Scientist: What is the target, and where does the binder sit?

Colleague: It is a multidrug resistance operon repressor from Desulfovibrionaceae. The binder, a nanobody, is modelled against a helical surface that mixes charged and hydrophobic side chains.

Scientist: The target sequence is: MNNKEETIKYMTGRLIRIINKHLRIEEQPIPISEGVELTSSEVHCLQAIGLNEGTNLKSIASVMGVSKSAVSQMVSKLEKKKLVRKDRALDNNKEFLAFLTDSGWEAFNIHQEFHERHMHNLLGRLDEFSDPQIASASAILAVVETVVDERMSEIFSRLK

The starting nanobody is: QVQLQESGGGLVQPGGSLRLSCAASGFTFGYFSMSWVRQAPGEGREWVSYIIGDGGITYYADSVKGRFTIARDNVKNTLYLLMDSLKSDDTAVYYCARALRNPFAPKFKLYVTVWGQGTQVTVSS

Here is the predicted structure of the unmutated complex.
């Protein structure tokens, strides 16, 4: 019968709705403290600096997969918000090294704890499923991801 | 100046218990996730336990689950590790660490921002 195909179609529809909901969440400003909000891009920049403290802006751009110009803009906004500071490299006067301030570390940790709570809640909600059930769902999602990867390769190789 | 100072290490027999303490200063302690990390002789550093800023979520390495308890007192700015049912494999220098993790990463990986001095725990058989 067509019951399996029907179930796969419902699953695909649910995945699309999940993706759209995630995108809407990512569009929202992330409140850090009274009167201070960050975009998702600014938070990613903050995280890249924190995880690679004392590195130059070009290296941060490489980690983030964006241009150095984009990082420079994000760093400037974070510096104005007192979340990041720049120091000149002692061995290279032409480059700035980026660091988080104490407020920057607080902002990083507030965002990280939001995700910790989300993951903790999800793990709790999924705890009633058996290991084979979770493994099966994981395998199915891996196939879906492969299909998406193939579509991306087709599109972006054409845009070369 | 951000500082972490451990205490409470020592010599203990297998099956024994210890409580490690870590005094934190120079930052707003309650806003930061914290971890205990250990290093056995001749080995790399191994995370032991992790606790978020308000203490509501904790994680443990498989090797210590059910035996160790991480806790924090945000009024006293102190991190604790309660170690029960100690084994010889627990012999290590234990470090207090201010640390972060990516909760979506499939493997538990810490990014340590501040290290303590370490305290020796020796479990002799």
């Amino acid at each position: 019968m067509n019951n399996k195909e029907e179930t796969i179609k419902y699953m695909t529809g649910r995945l699309i709705r999940i993706i759209n909901k995630h995108l809407r969440i990512e569009e929202q400003p992330i409140p850090i403290s009274e009167g201070v909000e960050l975009t998702s891009s600014e938070v990613h920049c903050l995280q890249a600096i924190g995880l690679n403290e004392g590195t130059n802006l070009k290296s941060i751009a490489s980690v983030m997969g964006v241009s150095k110009s984009a990082v420079s803009q994000m760093v400037s906004k974070l510096e104005k918000k007192k979340l990041v500071r720049k120091d000149r490299a002692l061995d290279n006067n032409k480059e700035f090294l980026a660091f988080l301030t104490d407020s920057g570390w607080e902002a990083f940790n507030i965002h990280q704890e939001f995700h910790e709570r989300h993951m903790h809640n999800l793990l709790g909600r999924l705890d009633e499923f058996s290991d084979p059930q979770i493994a099966s769902a994981s395998a199915i999602l891996a196939v879906v991801e492969t299909v998406v990867d193939e579509r991306m390769s087709e599109i972006f190789s054409r845009l070369k | 100046q951000v500082q972490l100072q451990e205490s409470g290490g020592g010599l203990v027999q297998p099956g024994g218990s210890l409580r490690l303490s870590c005094a934190a200063s120079g930052f707003t302690f309650g806003y930061f996730s914290m971890s205990w990390v250990r290093q056995a002789p001749g080995e790399g550093r191994e995370w032991v336990s992790y606790i978020i800023g308000d203490g509501g979520i904790t994680y443990y390495a498989d090797s210590v689950k059910g035996r160790f308890t991480i806790a924090r007192d945000n009024v006293k700015n102190t991190l604790y590790l309660l170690m029960d049912s100690l084994k010889s494999d627990d012999t290590a220098v234990y470090y207090c660490a201010r640390a972060l993790r990516n909760p979506f990463a499939p493997k538990f990986k810490l990014y340590v921002t501040v290290w303590g001095q370490g305290t020796q725990v020796t479990v002799s058989s």

How should I read the comparisons?

Colleague: The structures are computed, and every statement about binding is a prediction from the modelled interface, not a measurement. Each variant is compared with the parent sequence, meaning the best design so far. Numbering is sequential along each chain, with no antibody scheme.

Scientist: In the binder's CDR3, Arg101 packs and forms a salt bridge with target Glu116, and makes a backbone hydrogen bond to Gln112. What does Arg101→Glu do?

Colleague: It is predicted to impair binding severely, and no reliable pose emerges. The likely reason is that attraction to Glu116 becomes repulsion between two carboxylates.

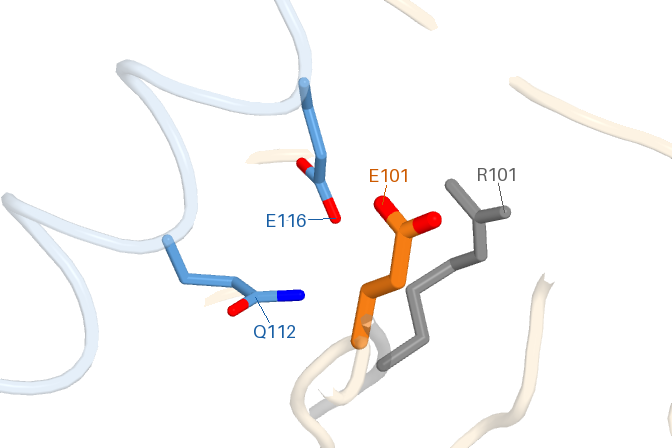
Arg101→Glu beside target Gln112 and Glu116, with the old side chain in gray, the new one in orange and target residues in blue. Here and below, any dashes link polar atoms that lie close in one sampled model; the text goes by what most predictions agree on, which may be fewer bonds.

Scientist: Ile52 in CDR2 rests against target Glu113 and Glu116. What about Ile52→Glu?

Colleague: Predicted affinity decreases sharply, and the nanobody cannot be placed with confidence. Isoleucine can lie along the carbon stems of those glutamates, whereas another acid would probably repel them.

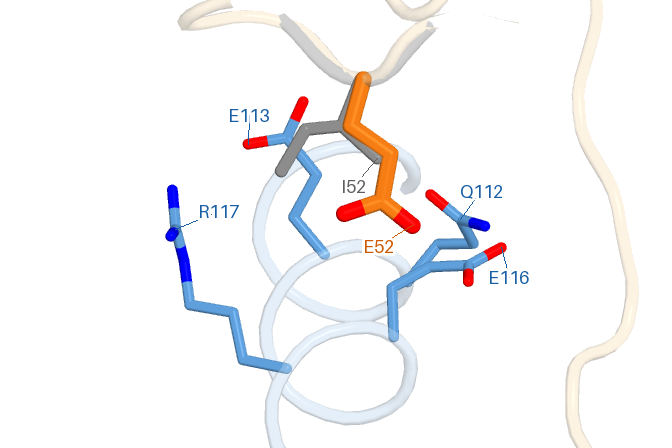
Ile52→Glu laid onto the parent's pose, with target Gln112, Glu113, Glu116 and Arg117.

Scientist: In CDR1, Tyr31 lies against target Glu106. How does Tyr31→Ile fare?

Colleague: It is predicted to improve binding. Ile31 keeps that contact, also meets target Ile110 and makes a backbone hydrogen bond to Asn109. A compact, branched side chain may let the loop settle closer to the helix. This variant becomes the parent sequence.

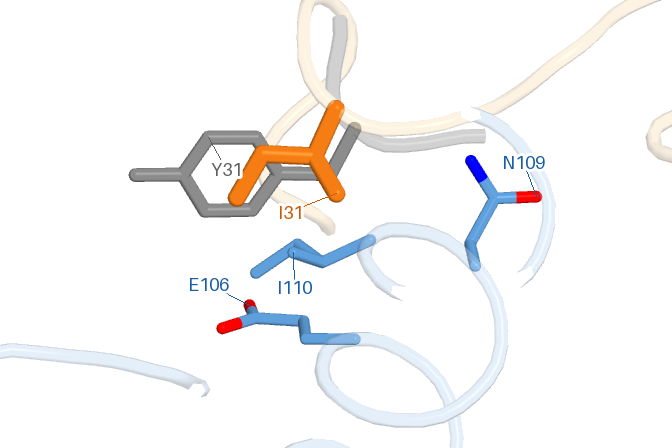
Tyr31→Ile with target Glu106, Asn109 and Ile110.

Scientist: Its neighbour Phe32 packs against target Trp105, Glu106 and Asn109. What happens with Phe32→Glu?

Colleague: There is a large decrease in predicted affinity, with no dependable pose. The substitution removes an aromatic ring from beside Trp105 and brings negative charge toward Glu106, and either could be costly.

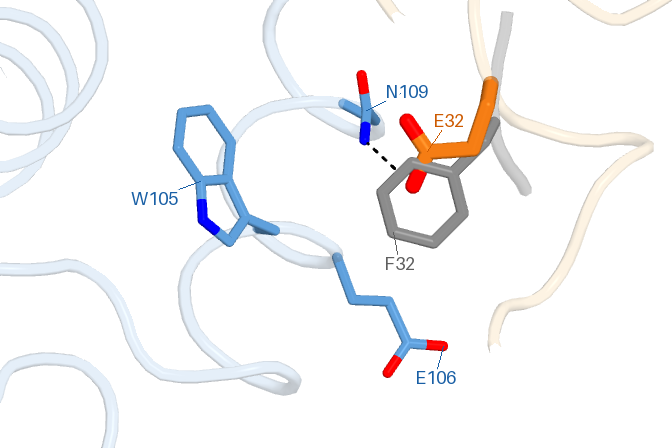
Phe32→Glu with target Trp105, Glu106 and Asn109.

Scientist: In CDR3, Phe104 contacts target His115 and Met119, while Tyr111 contacts target Leu51. What if Phe104→Tyr and Tyr111→Phe come together?

Colleague: Predicted affinity increases, and both enter the parent sequence. Tyr104 retains the packing and adds a hydrogen bond to His115. Phe111 lies against target Gly50, Leu51 and Trp105, and binder Leu100 gains contact with Gln112. A hydroxyl plausibly suits the histidine better than the hydrophobic patch, but neither substitution can be credited alone.

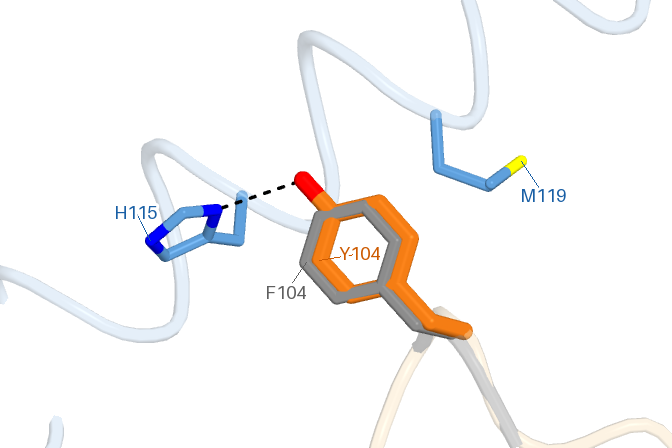
Phe104→Tyr with target His115 and Met119.

Scientist: Arg98 in CDR3 only grazes target Trp105. What comes of Arg98→Phe?

Colleague: It is predicted to impair binding greatly, leaving no convincing pose. Such a marginal contact does not explain the result. The arginine may instead support the shape of the loop.

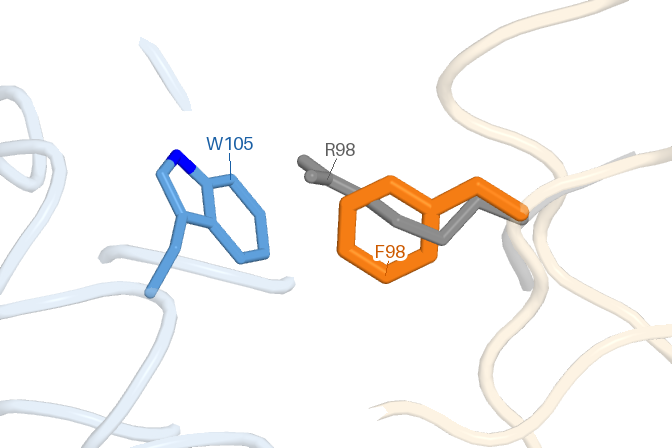
Arg98→Phe with target Trp105.

Scientist: Binder Gly53 now just brushes target Glu113, and binder Thr113 sits against target Trp105. How about Gly53→Ala with Thr113→Val?

Colleague: Together they are predicted to impair binding. Ala53 gains packing and a backbone hydrogen bond with Glu113, and Val113 still meets Trp105. However, binder Leu100 loses Asn109 and Gln112, and Phe111 loses Trp105. Those CDR3 losses may outweigh the local gain, though which substitution causes them is unclear.

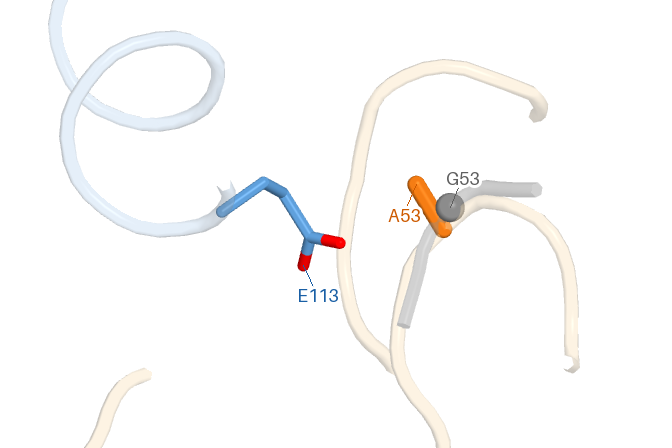
Gly53→Ala with target Glu113.

Scientist: In the current parent sequence, Ile31 leans on target Glu106. What does the reversal Ile31→Tyr give?

Colleague: Predicted affinity decreases. Tyrosine still touches Glu106, but binder Leu100 loses its contact with target Asn109. This agrees with the earlier comparison and suggests that the larger ring alters how the nanobody sits. Ile31 stays.

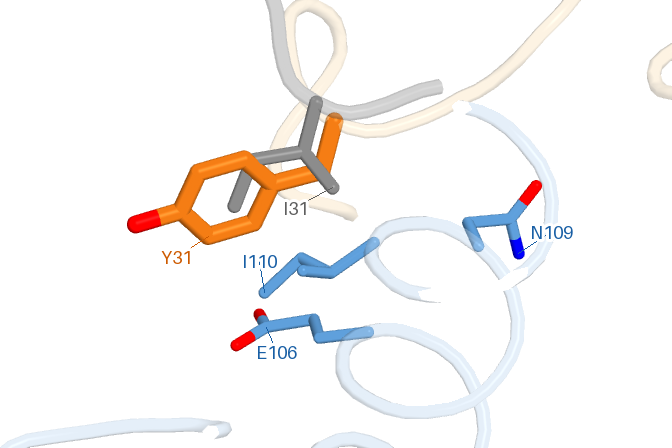
Ile31→Tyr with target Glu106, Asn109 and Ile110.

Scientist: Back at binder Gly53, with its faint contact to target Glu113, what does Gly53→Ser do by itself?

Colleague: This substitution is predicted to improve binding. Ser53 hydrogen-bonds to Glu113 through both backbone and side chain. Binder Ile31 and Ser33 gain backbone hydrogen bonds to Asn109, and Ile31 regains Ile110, although Ile52 loses Glu116. A small hydroxyl donor seems well matched to the carboxylate, and Ser53 is carried forward.

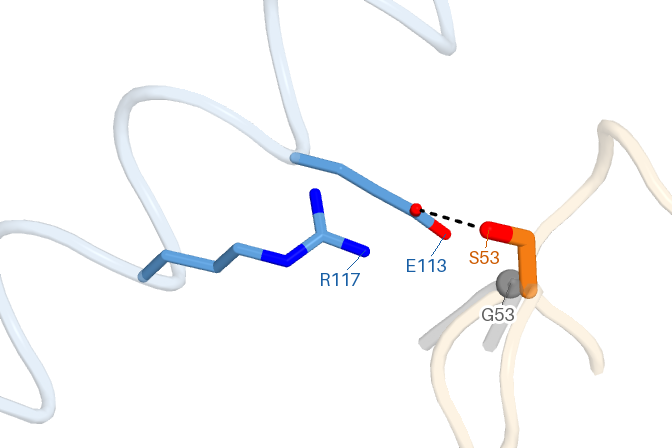
Gly53→Ser with target Glu113 and Arg117.

Scientist: Thr28 in CDR1 hydrogen-bonds to target Glu106. What is the effect of Thr28→Asp?

Colleague: Predicted affinity is essentially unchanged. The hydrogen bond gives way to two negative charges close together, so the contacts do not account for this tolerance. Perhaps water screens the charges here. The parent sequence keeps Thr28.

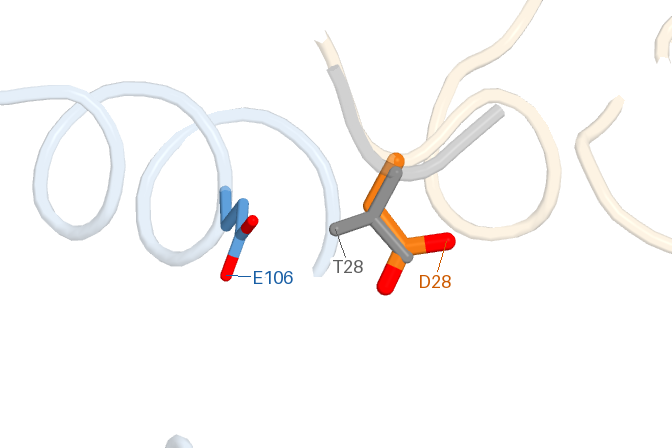
Thr28→Asp with target Glu106.

Scientist: Binder Ile31 touches target Glu106 and Ile110 and has its backbone bond to Asn109. Binder Leu100 nestles against Phe108, Asn109 and Gln112. What about Ile31→Phe plus Leu100→Phe?

Colleague: The pair is predicted to impair binding. Phe31 keeps Glu106 and the backbone bond but loses Ile110, while Phe100 contacts target Leu51, Trp105 and Phe108. Binder Phe111 loses Trp105, and Ser33 loses its backbone bond to Asn109. The rings may displace their neighbours, but their effects cannot be separated.

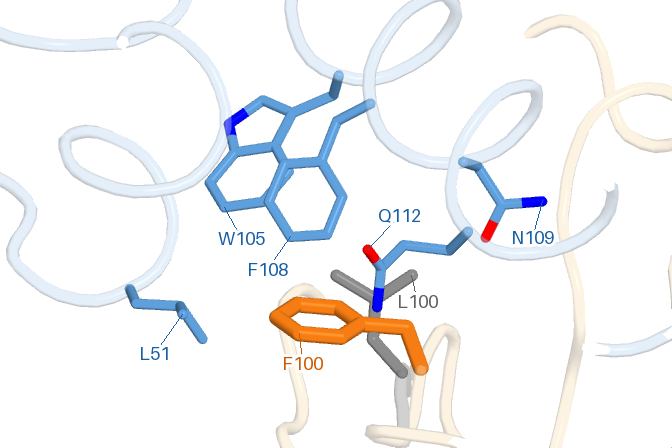
Leu100→Phe with target Leu51, Trp105, Phe108, Asn109 and Gln112.

Scientist: Asp54 in CDR2 forms a salt bridge with target Arg117. How does Asp54→Arg compare?

Colleague: Predicted affinity decreases steeply, and the complex has no trustworthy pose. Setting two arginines face to face presumably replaces the salt bridge with repulsion.

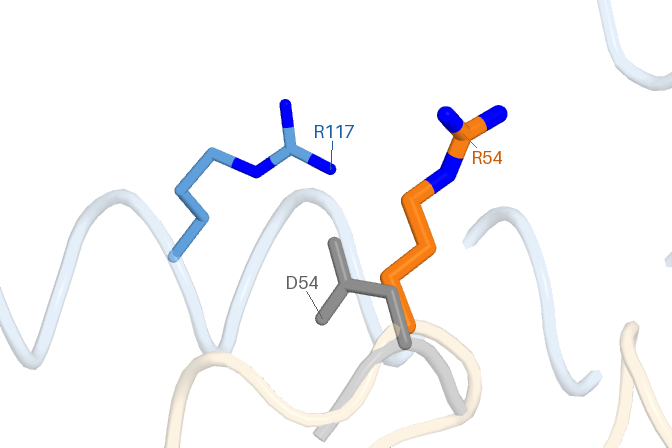
Asp54→Arg with target Arg117.

Scientist: Binder Ile31 contacts target Glu106, Asn109 and Ile110, and Phe32 contacts Trp105, Glu106 and Asn109. What follows from Ile31→His with Phe32→Thr?

Colleague: Predicted affinity decreases for this variant. His31 packs and hydrogen-bonds with Glu106 but gives up the other contacts. Thr32 loses Trp105 and only skims Glu106, Asn109 and Glu113, and binder Leu100 loses Gln112. The new bond probably cannot repay the lost packing, though neither substitution is isolated.

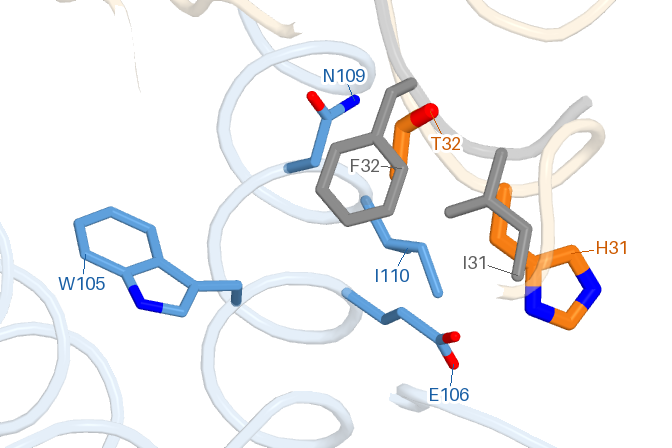
Ile31→His and Phe32→Thr with target Trp105, Glu106, Asn109 and Ile110.

Scientist: And Asp54→Gly, at the binder position that pairs with target Arg117?

Colleague: It is predicted to impair binding markedly. Gly54 has no salt bridge and scarcely reaches Glu113. Binder Ile52 gains Glu116 and Leu100 gains Leu51, but Thr28 and Phe32 lose their Glu106 contacts, and Ile31 loses Ile110. Since glycine adds no repulsion, the aspartate itself appears to matter, though extra loop flexibility could contribute.

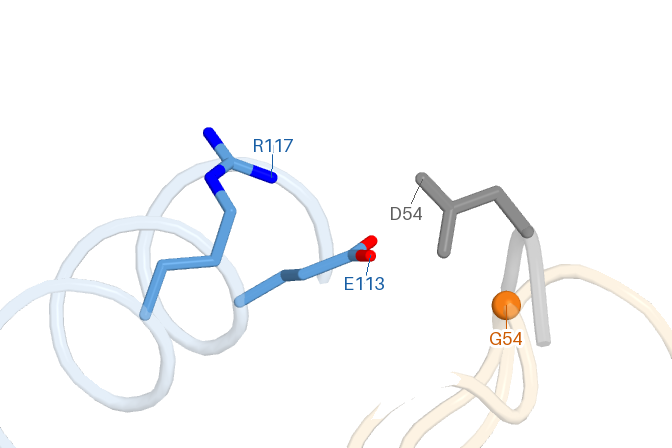
Asp54→Gly with target Glu113 and Arg117.

Scientist: Ser33 in CDR1 hydrogen-bonds to target Asn109 through its backbone and side chain. What does Ser33→Gln change?

Colleague: The result is a decrease in predicted affinity. Gln33 bonds to the backbone of Asn109 instead and lies against Glu113. Binder Ile31 loses its bond to Asn109, and Ile57 loses contact with Glu116. Glutamine may be too long for the close approach that serine allows.

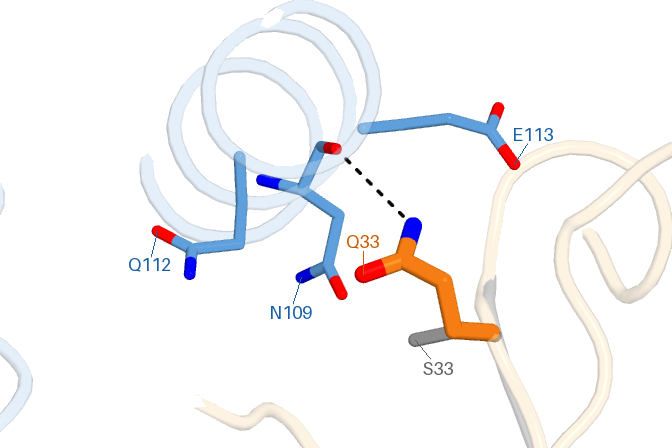
Ser33→Gln with target Asn109, Gln112 and Glu113.

Scientist: What about Asp54→Glu, again at the binder's salt bridge to target Arg117?

Colleague: It is predicted to impair binding, though less than arginine or glycine there. Glu54 keeps the salt bridge, so the contacts alone do not explain the decrease. Its extra methylene may make the pairing less well aligned or more costly to hold still.

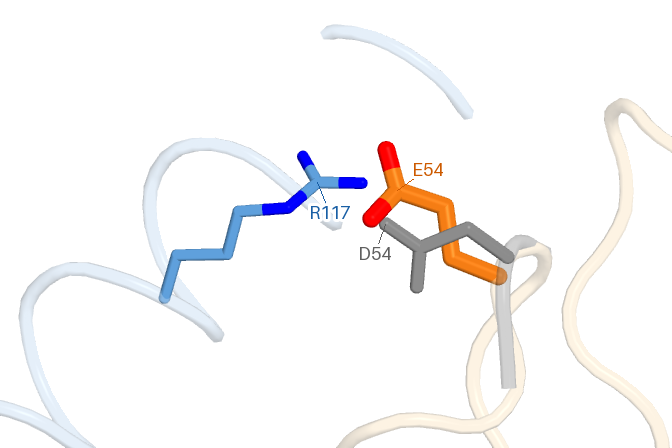
Asp54→Glu with target Arg117.

Scientist: Returning to binder Arg98 and its glancing contact with target Trp105, how does Arg98→Val fare?

Colleague: Predicted affinity decreases greatly. Val98 makes no persistent contact with the target, but there is little direct contact to lose. Taken with the phenylalanine variant, this suggests an indirect role for arginine, perhaps in shaping CDR3 or supplying positive charge near an acidic surface.

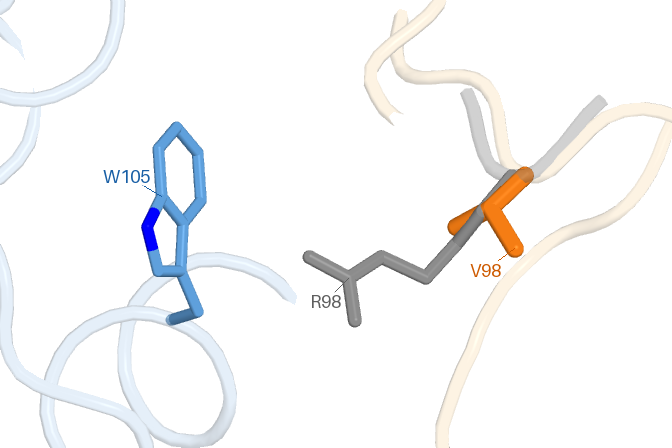
Arg98→Val with target Trp105.

Scientist: Which design comes out best overall?

Colleague: The one carrying Tyr31→Ile, Gly53→Ser, Phe104→Tyr and Tyr111→Phe. Its predicted affinity is far higher than that of the starting nanobody, and its interface is modelled with confidence.

Its sequence is: QVQLQESGGGLVQPGGSLRLSCAASGFTFGIFSMSWVRQAPGEGREWVSYIISDGGITYYADSVKGRFTIARDNVKNTLYLLMDSLKSDDTAVYYCARALRNPYAPKFKLFVTVWGQGTQVTVSS

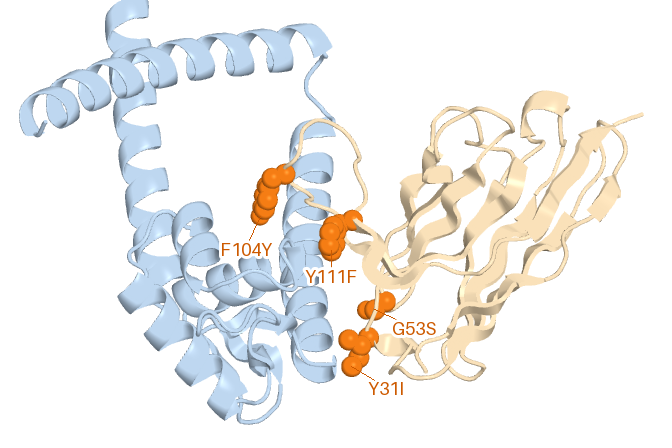
The whole final complex, with the target in pale blue, the binder in pale orange and the side chains that differ from the start as orange spheres.

Scientist: So what does this target want from a binder?

Colleague: The predictions favor complementary charges, with binder Arg101 facing target Glu116 and binder Asp54 facing target Arg117, where aspartate is preferred even to glutamate. They favor small hydrogen-bonding side chains close to the helix, namely Ser33 at target Asn109 and Ser53 at target Glu113.

For packing, they favor a compact Ile31 near target Ile110, an aromatic Phe32 against Trp105 and a nonpolar Ile52 along Glu113. In CDR3, Tyr104 by target His115 and Phe111 by Leu51 and Trp105 are supported as a pair, and the case for Leu100 also rests on a double substitution. Binder Arg98 is worth keeping despite its slight contact.

The predictions disfavor glutamate at binder positions 32, 52 and 101, loss of the acid at 54, tyrosine at 31, the longer glutamine at 33 and hydrophobic replacements at 98, while position 28 tolerates aspartate. They also suggest judging any new contact against what is lost elsewhere in the interface.